Mutations in a minibinder against a bacterial isochorismatase family protein

A tryptophan on a loop is the most distinctive residue of the site on this target, a bacterial isochorismatase family protein. The binder is a helical miniprotein of 67 residues. All structures and effects on binding described here come from prediction, and none has been measured in a laboratory.

Target sequence: MSTFKDRDKTALMVIDVQKAVVGWAWRSAEVVANINKLVAKARASSTPVVWVQHSDEEMTIGSEAWELMDDLTKPIDGEDVVQKNYRSSFESTNLDAVLEKLGVSNLLITGGETNNCVRHTAHAAIERGYDVVLVSDAHTTNDGPWGLNSVKAEDVVAEQNGSFSSYSLPGRQSTVSTTDEVRF

Starting binder: SAFSRYFLLRSLARRYEGGGVDSSSLSPEERAALRELSIEFMVRIRGMPEEDITEDDIRAVIRENQQ

Predicted starting complex, target first:
Amino acid sequence: MSTFKDRDKTALMVIDVQKAVVGWAWRSAEVVANINKLVAKARASSTPVVWVQHSDEEMTIGSEAWELMDDLTKPIDGEDVVQKNYRSSFESTNLDAVLEKLGVSNLLITGGETNNCVRHTAHAAIERGYDVVLVSDAHTTNDGPWGLNSVKAEDVVAEQNGSFSSYSLPGRQSTVSTTDEVRF
Amino acid sequence: SAFSRYFLLRSLARRYEGGGVDSSSLSPEERAALRELSIEFMVRIRGMPEEDITEDDIRAVIRENQQ
């Protein structure tokens, strides 16, 4: 249940499935395949797919690093593509307006990185009043930085899934589902 | 940061001797990390077999990421 009285739709969020973000990530091929399954399911049910692409001074538009993963299904006409420059997909973007226009109150969250843009977007979404479904096998990250933080990506993914399985705020909540469990 | 491996590659590359920053600013651990990230970039992002990667390839990736 969300806080939006006039909205009842779900959107599939595909966040930053780009070469520099996901290409290095733990089980990236499997995660991209799961996202492709979700996109196909969403399209078959006329569920909106909202794509998010990150760019900044380090990952410029048009660079190899910025490109979507080659094995990712690509956006089609009628699907919104949100360009962002900060971790949360909401920060300084038109995402709220896109979701309002689509009548969306529930977000299925996928993409990368689990503990960065995915985490920040998911928290921003639920605080802004959306329900959230974190798709447990459709997000990923890298092992912690080159020895300063030895956290394994698998553990980061598991912890984020655990955190969102029982999280709620007044009038909205997050849940966790696998790719195969998701119904649109 | 959102793209910690890529950000780290870029950050270390800019501090490496060919990027206008004195290489003395990188510790031995940081130099090893820069090398490994450069190899990983070629293997994971570009699909190069690791056995085909040369020292010149590593230097080129570093220079590409200095600007």
């Amino acid at each position: 249940m969300s806080t939006f009285k006039d909205r009842d739709k779900t959107a599939l969020m595909v966040i930053d499935v780009q070469k520099a973000v996901v290409g290095w990530a733990w089980r990236s091929a499997e995660v991209v395949a799961n996202i492709n399954k979700l996109v196909a399911k969403a399209r078959a049910s006329s569920t909106p797919v909202v794509w998010v692409q990150h760019s900044d001074e380090e990952m410029t538009i048009g660079s190899e690093a910025w490109e979507l993963m080659d094995d990712l299904t690509k956006p089609i006409d009628g699907e919104d593509v949100v360009q962002k420059n900060y971790r949360s997909s909401f920060e300084s973007t038109n995402l709220d307006a896109v979701l309002e226009k689509l009548g969306v109150s529930n977000l299925l969250i996928t993409g990368g990185e689990t503990n960065n843009c995915v985490r920040h977007t998911a928290h921003a979404a639920i605080e802004r009043g959306y329900d959230v479904v974190l798709v447990s096998d459709a997000h990923t990250t890298n092992d912690g930085p080159w020895g300063l933080n030895s956290v394994k990506a698998e553990d980061v993914v598991a912890e984020q899934n655990g955190s969102f399985s029982s999280y709620s705020l007044p009038g909205r909540q997050s849940t966790v589902s696998t790719t195969d469990e998701v119904r649109f | 940061s959102a793209f910690s491996r890529y950000f780290l590659l870029r950050s270390l590359a800019r501090r490496y001797e060919g990027g206008g920053v004195d290489s003395s600013s990188l510790s031995p651990e940081e130099r090893a990390a820069l090398r490994e990230l450069s190899i990983e970039f070629m293997v994971r992002i570009r699909g190069m077999p690791e056995e085909d990667i040369t020292e010149d390839d590593i230097r080129a990736v570093i220079r590409e990421n200095q600007q």

At the start, binder Arg5, Tyr6 and Leu9 in helix 1 and Leu37, Glu40, Phe41 and Arg44 in helix 2 surround that tryptophan, Trp24. Binder Arg10 and Arg14 form salt bridges with target Glu58. Each round mutates the best design so far and is compared with it.

Round 1 combines F3H, S4P and R5P, and is computed to be strongly unfavorable. Binder Phe3, in the opening loop, and Ser4, at the start of helix 1, only graze the target near Glu113, while Arg5 rests against target Trp24 and Asn142. The variant has no reliable binding pose, so the loss cannot be traced to one mutation.

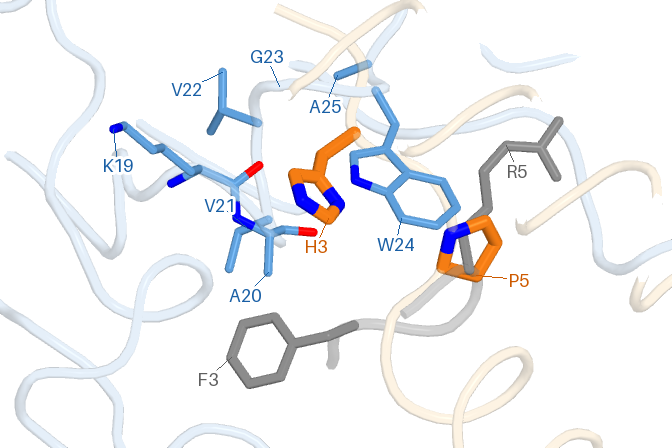
F3H and R5P overlaid on the earlier pose near target Lys19 to Ala25, with old side chains in gray, new ones in orange and target residues in blue. Dashes in these pictures mark polar contacts in a single prediction; a bond that most other predictions lack is treated as absent in the text.

Round 2 tests R5F alone, which is computed to be highly unfavorable. A rigid ring replaces the flexible, charged side chain beside target Trp24 and Asn142, and the model no longer places the binder with confidence. The starting design is kept.

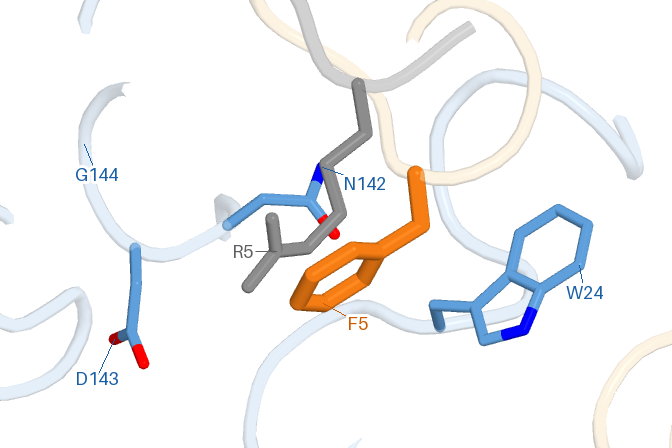
R5F beside target Trp24, Asn142, Asp143 and Gly144.

In round 3, Y6L, A33Q and F41W are together computed to be favorable. Binder Leu6 retains the tyrosine's packing on target Ala20, Met59 and Ala65 and lies against Glu58, but gives up the Trp24 contact and a hydrogen bond to the Glu58 backbone. In helix 2, Gln33 loses the alanine's contact with target Trp146. Binder Trp41 reaches target Lys19, Ala20, Glu64 and Ala65 as well as Trp24, the phenylalanine's only partner. The smaller residue at 6 may make room for the larger ring at 41, although neither is tested alone. All three mutations carry forward.

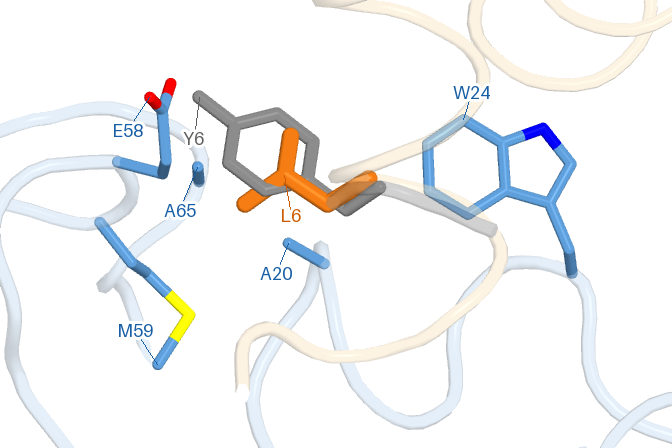
Y6L among target Ala20, Trp24, Glu58, Met59 and Ala65.

Round 4 introduces E40R in helix 2, and the change is computed to be unfavorable. Where the glutamate only brushes target Trp24, the arginine lies against it and hydrogen bonds to its backbone. Binder Arg44, however, shifts toward target Ala29 and Met69, losing its Trp24 packing and its bonds to the Gly23 and Trp24 backbone. In this background the two arginines appear to compete for one stretch of the target.

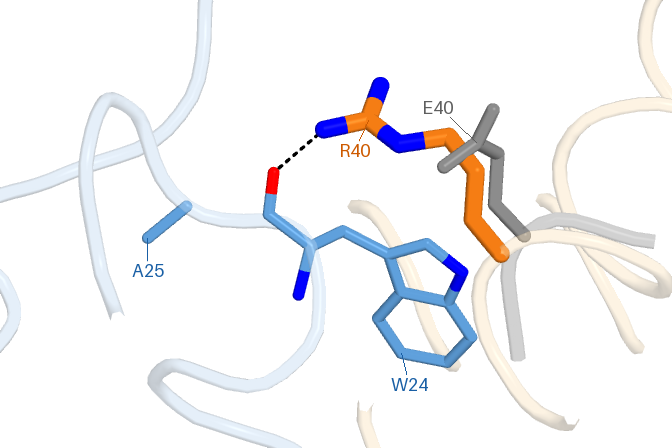
E40R next to target Trp24 and Ala25.

L6N, R14I and L37V follow in round 5 and are computed to be strongly unfavorable. Binder Asn6 touches target Ala20 and Trp24 and bonds to the Glu58 backbone, but leaves Met59 and Ala65. Ile14, in helix 1, cannot maintain the salt bridge to target Glu58. Val37 still meets target Trp24, without the leucine's backbone hydrogen bond. Lost nonpolar packing and lost charge pairing may both contribute.

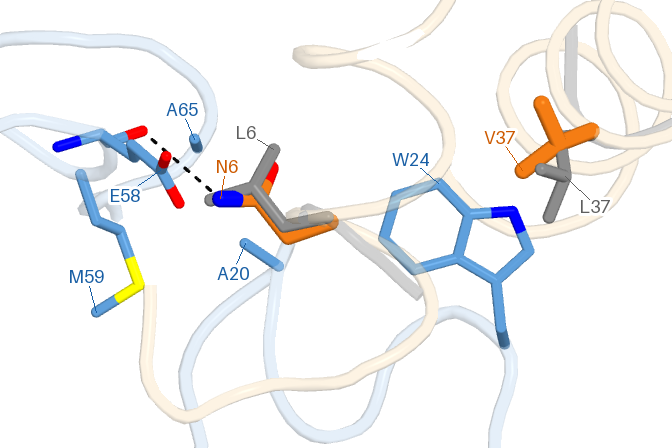
L6N and L37V with target Ala20, Trp24, Glu58, Met59 and Ala65.

For W41K, in round 6, the effect is computed to be very unfavorable, and no dependable pose remains. The binder's tryptophan spans target Lys19, Ala20, Trp24, Glu64 and Ala65. A lysine could in principle pair with Glu64, but its narrow chain probably cannot replace the broad face of the ring.

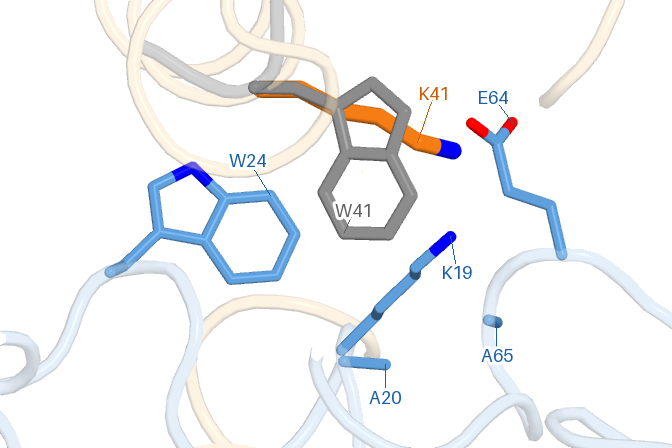
W41K overlaid on the earlier pose, with target Lys19, Ala20, Trp24, Glu64 and Ala65.

Round 7 brings L6M, L37R and I45T, a set computed to be strongly unfavorable. Binder Leu6 sits by target Ala20 and Met59, Leu37 by Trp24, and Ile45, in helix 2, by Lys19, Gly23 and Met69. Two of these nonpolar side chains become charged or polar, which may weaken their packing, but the variant's placement is too uncertain to show this.

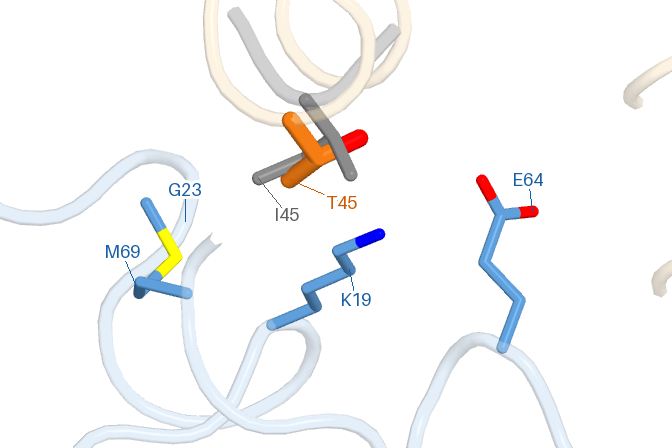
I45T near target Lys19, Gly23, Glu64 and Met69.

The round 8 mutations, F3T, R10F and I45P, are also computed to be highly unfavorable, again without a trustworthy pose. In the best design so far, binder Phe3 fills a largely nonpolar patch formed by target Val21, His54, Met59, Glu113 and Cys117. Threonine offers that patch less surface, phenylalanine cannot replace Arg10's salt bridge to target Glu58, and proline may distort helix 2. Any of these could account for the result.

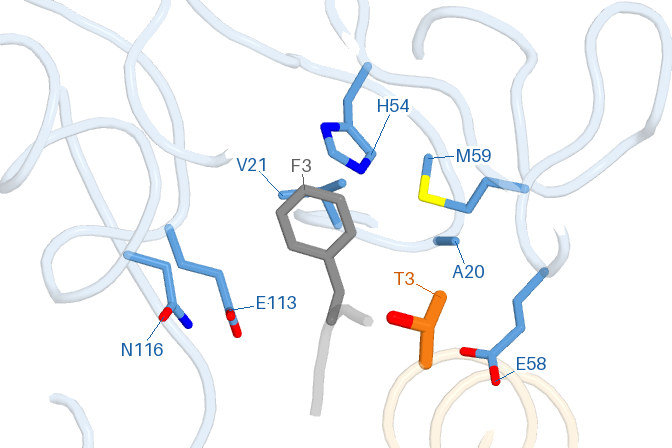
F3T with target Val21, His54, Met59, Glu113 and neighboring residues.

Round 9 makes the single mutation R5L, which is computed to be strongly unfavorable. As with R5F, replacing the arginine beside target Trp24 and Asn142 leaves the binder without a settled position. In these backgrounds the arginine may supply a useful charge or reach, though its contacts do not establish which.

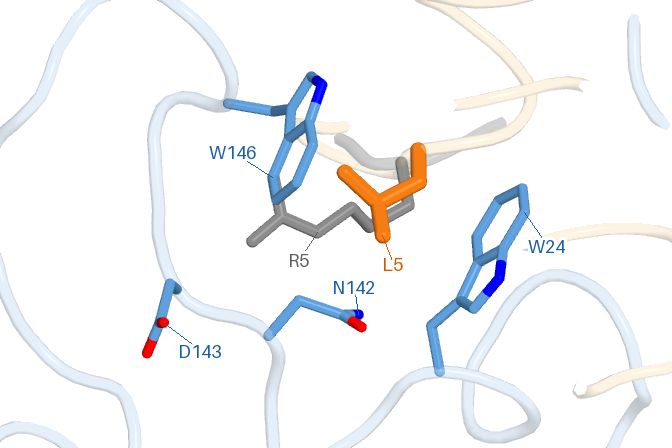
R5L near target Trp24, Asn142, Asp143 and Trp146.

In round 10, R44H is computed to be unfavorable. The binder's arginine hydrogen bonds to target Ser28 and to the backbone of Gly23, Trp24 and Ala25, whereas histidine keeps only the packing on Trp24. The shorter side chain probably cannot reach this row of acceptors.

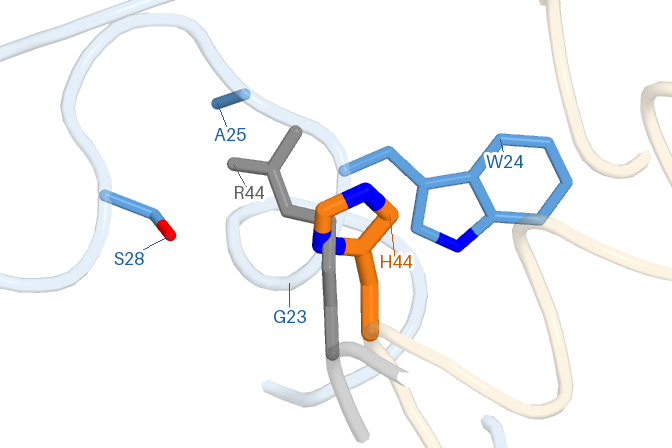
R44H facing target Gly23, Trp24, Ala25 and Ser28.

S4R, L6V and R44T make up round 11 and are computed to be very unfavorable. Binder Ser4 has almost no contact to lose, but valine shortens the side chain that meets target Ala20 and Met59, and threonine lacks the reach of Arg44. With no credible pose, their separate effects remain unknown.

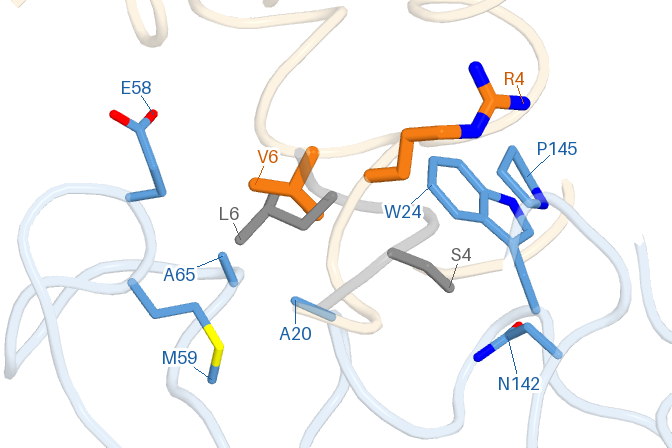
L6V and S4R with target Ala20, Trp24, Glu58, Met59 and Asn142 among the residues drawn.

Round 12 joins R5L, L9F and E40R, and the combination is computed to be favorable. Binder Leu5 keeps the arginine's contacts with target Trp24 and Asn142, and Phe9 sets an aromatic ring against Trp24 in place of leucine. Arg40 lies on target Trp24 and bonds to its backbone, as in round 4, but now also bonds to Asn142. Binder Arg44 loses its bond to target Gly23 yet stays on Trp24.

R5L and E40R each set the design back when made alone, so their effects depend on context. One interpretation is that Arg40 takes over near target Asn142 once Arg5 is gone, although Phe9 may matter as well. All three mutations are retained.

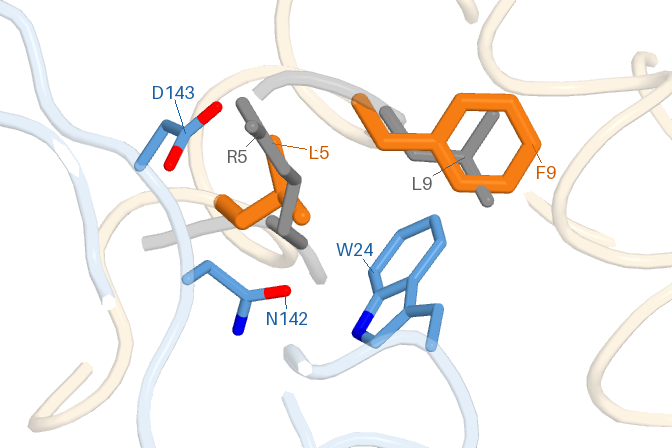
R5L and L9F around target Trp24, Asn142 and Asp143.

W41Y, in round 13, is computed to be strongly unfavorable. Tyrosine preserves the packing on target Trp24 and Glu64 and the hydrogen bond to Glu64, but loses Ala20 and Ala65. Like the phenylalanine of the starting design, its single ring covers less of the site, which suggests that the tryptophan's breadth matters.

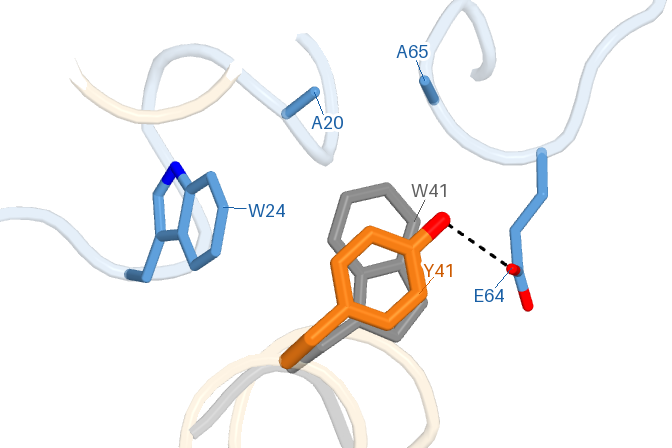
W41Y with target Ala20, Trp24, Glu64 and Ala65.

Round 14 tests S4P by itself, and it is computed to be favorable. The serine has no stable contact, and the proline only skims target Arg87, Glu113 and Asn116, so contacts explain little. Proline often suits the start of a helix and may steady the neighboring binder Phe3. The mutation, also part of the round 1 set, now carries forward.

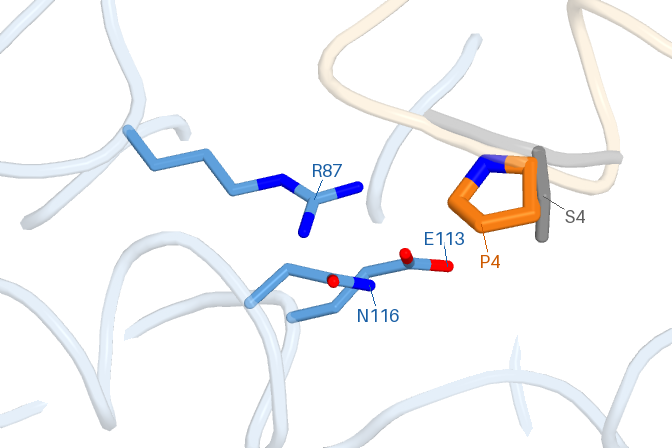
S4P near target Arg87, Glu113 and Asn116.

In round 15, F3H, L5P and G47K are computed to be unfavorable. Binder His3 gains a hydrogen bond to target Asp16 and keeps Val21, His54 and Cys117, but loses Met59 and Glu113. Pro5 stays on target Trp24 and Asn142 while trading Trp146 for Glu113. Lys47, in the loop after helix 2, forms a salt bridge with target Asp70 where glycine made no lasting contact. Meanwhile, the hydrogen bonds from binder Ala2 to target Arg87 and from binder Arg40 to target Asn142 disappear. The new polar contacts apparently do not offset these losses.

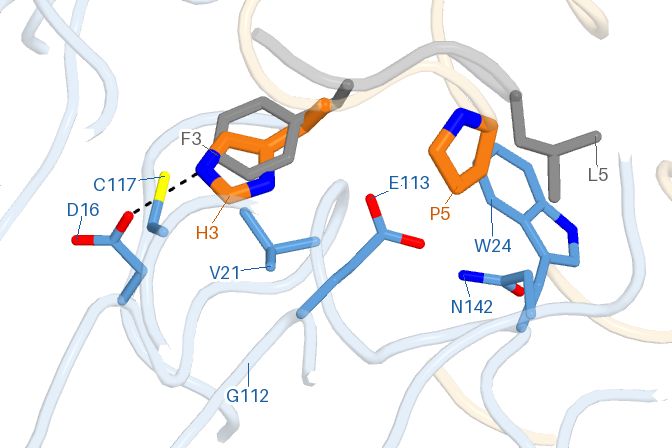
F3H and L5P with target Asp16, Val21, Trp24, Glu113, Cys117 and Asn142.

The best design overall is that of round 14, which carries S4P, R5L, Y6L, L9F, A33Q, E40R and F41W. It is computed to be far more favorable than the start, with a confidently predicted interface.

Final binder: SAFPLLFLFRSLARRYEGGGVDSSSLSPEERAQLRELSIRWMVRIRGMPEEDITEDDIRAVIRENQQ

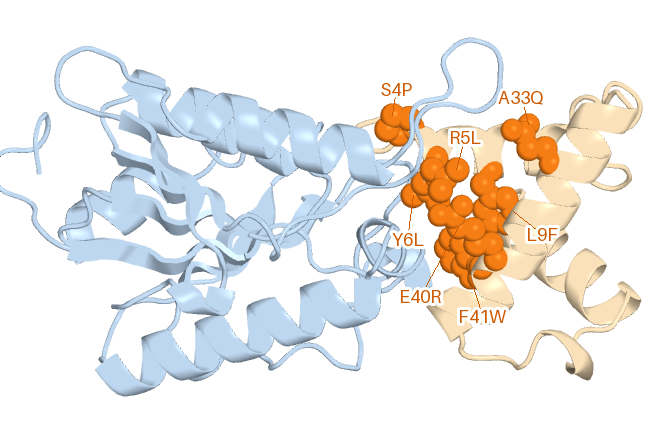
The final complex, with the target in pale blue, the binder in pale orange and side chains that differ from the start as orange spheres.

For this target, the predictions favor enclosing Trp24 with nonpolar and aromatic side chains, here binder Leu5, Phe9, Trp41 and Ile45. The clearest single preferences are tryptophan at binder position 41, arginine at 44 for hydrogen bonds to target Ala25 and Ser28, and proline at 4. Leu5 and Arg40 are favored only when introduced together with Phe9. Evidence from combined mutations also supports keeping binder Phe3 in the target's Val21 and Met59 patch, Leu6 against Ala20 and Met59, and Arg10 and Arg14 paired with Glu58. The predictions disfavor lysine or tyrosine at 41, a shorter residue at 44, replacing Arg5 in isolation, and sets of mutations that trade nonpolar packing for polar groups.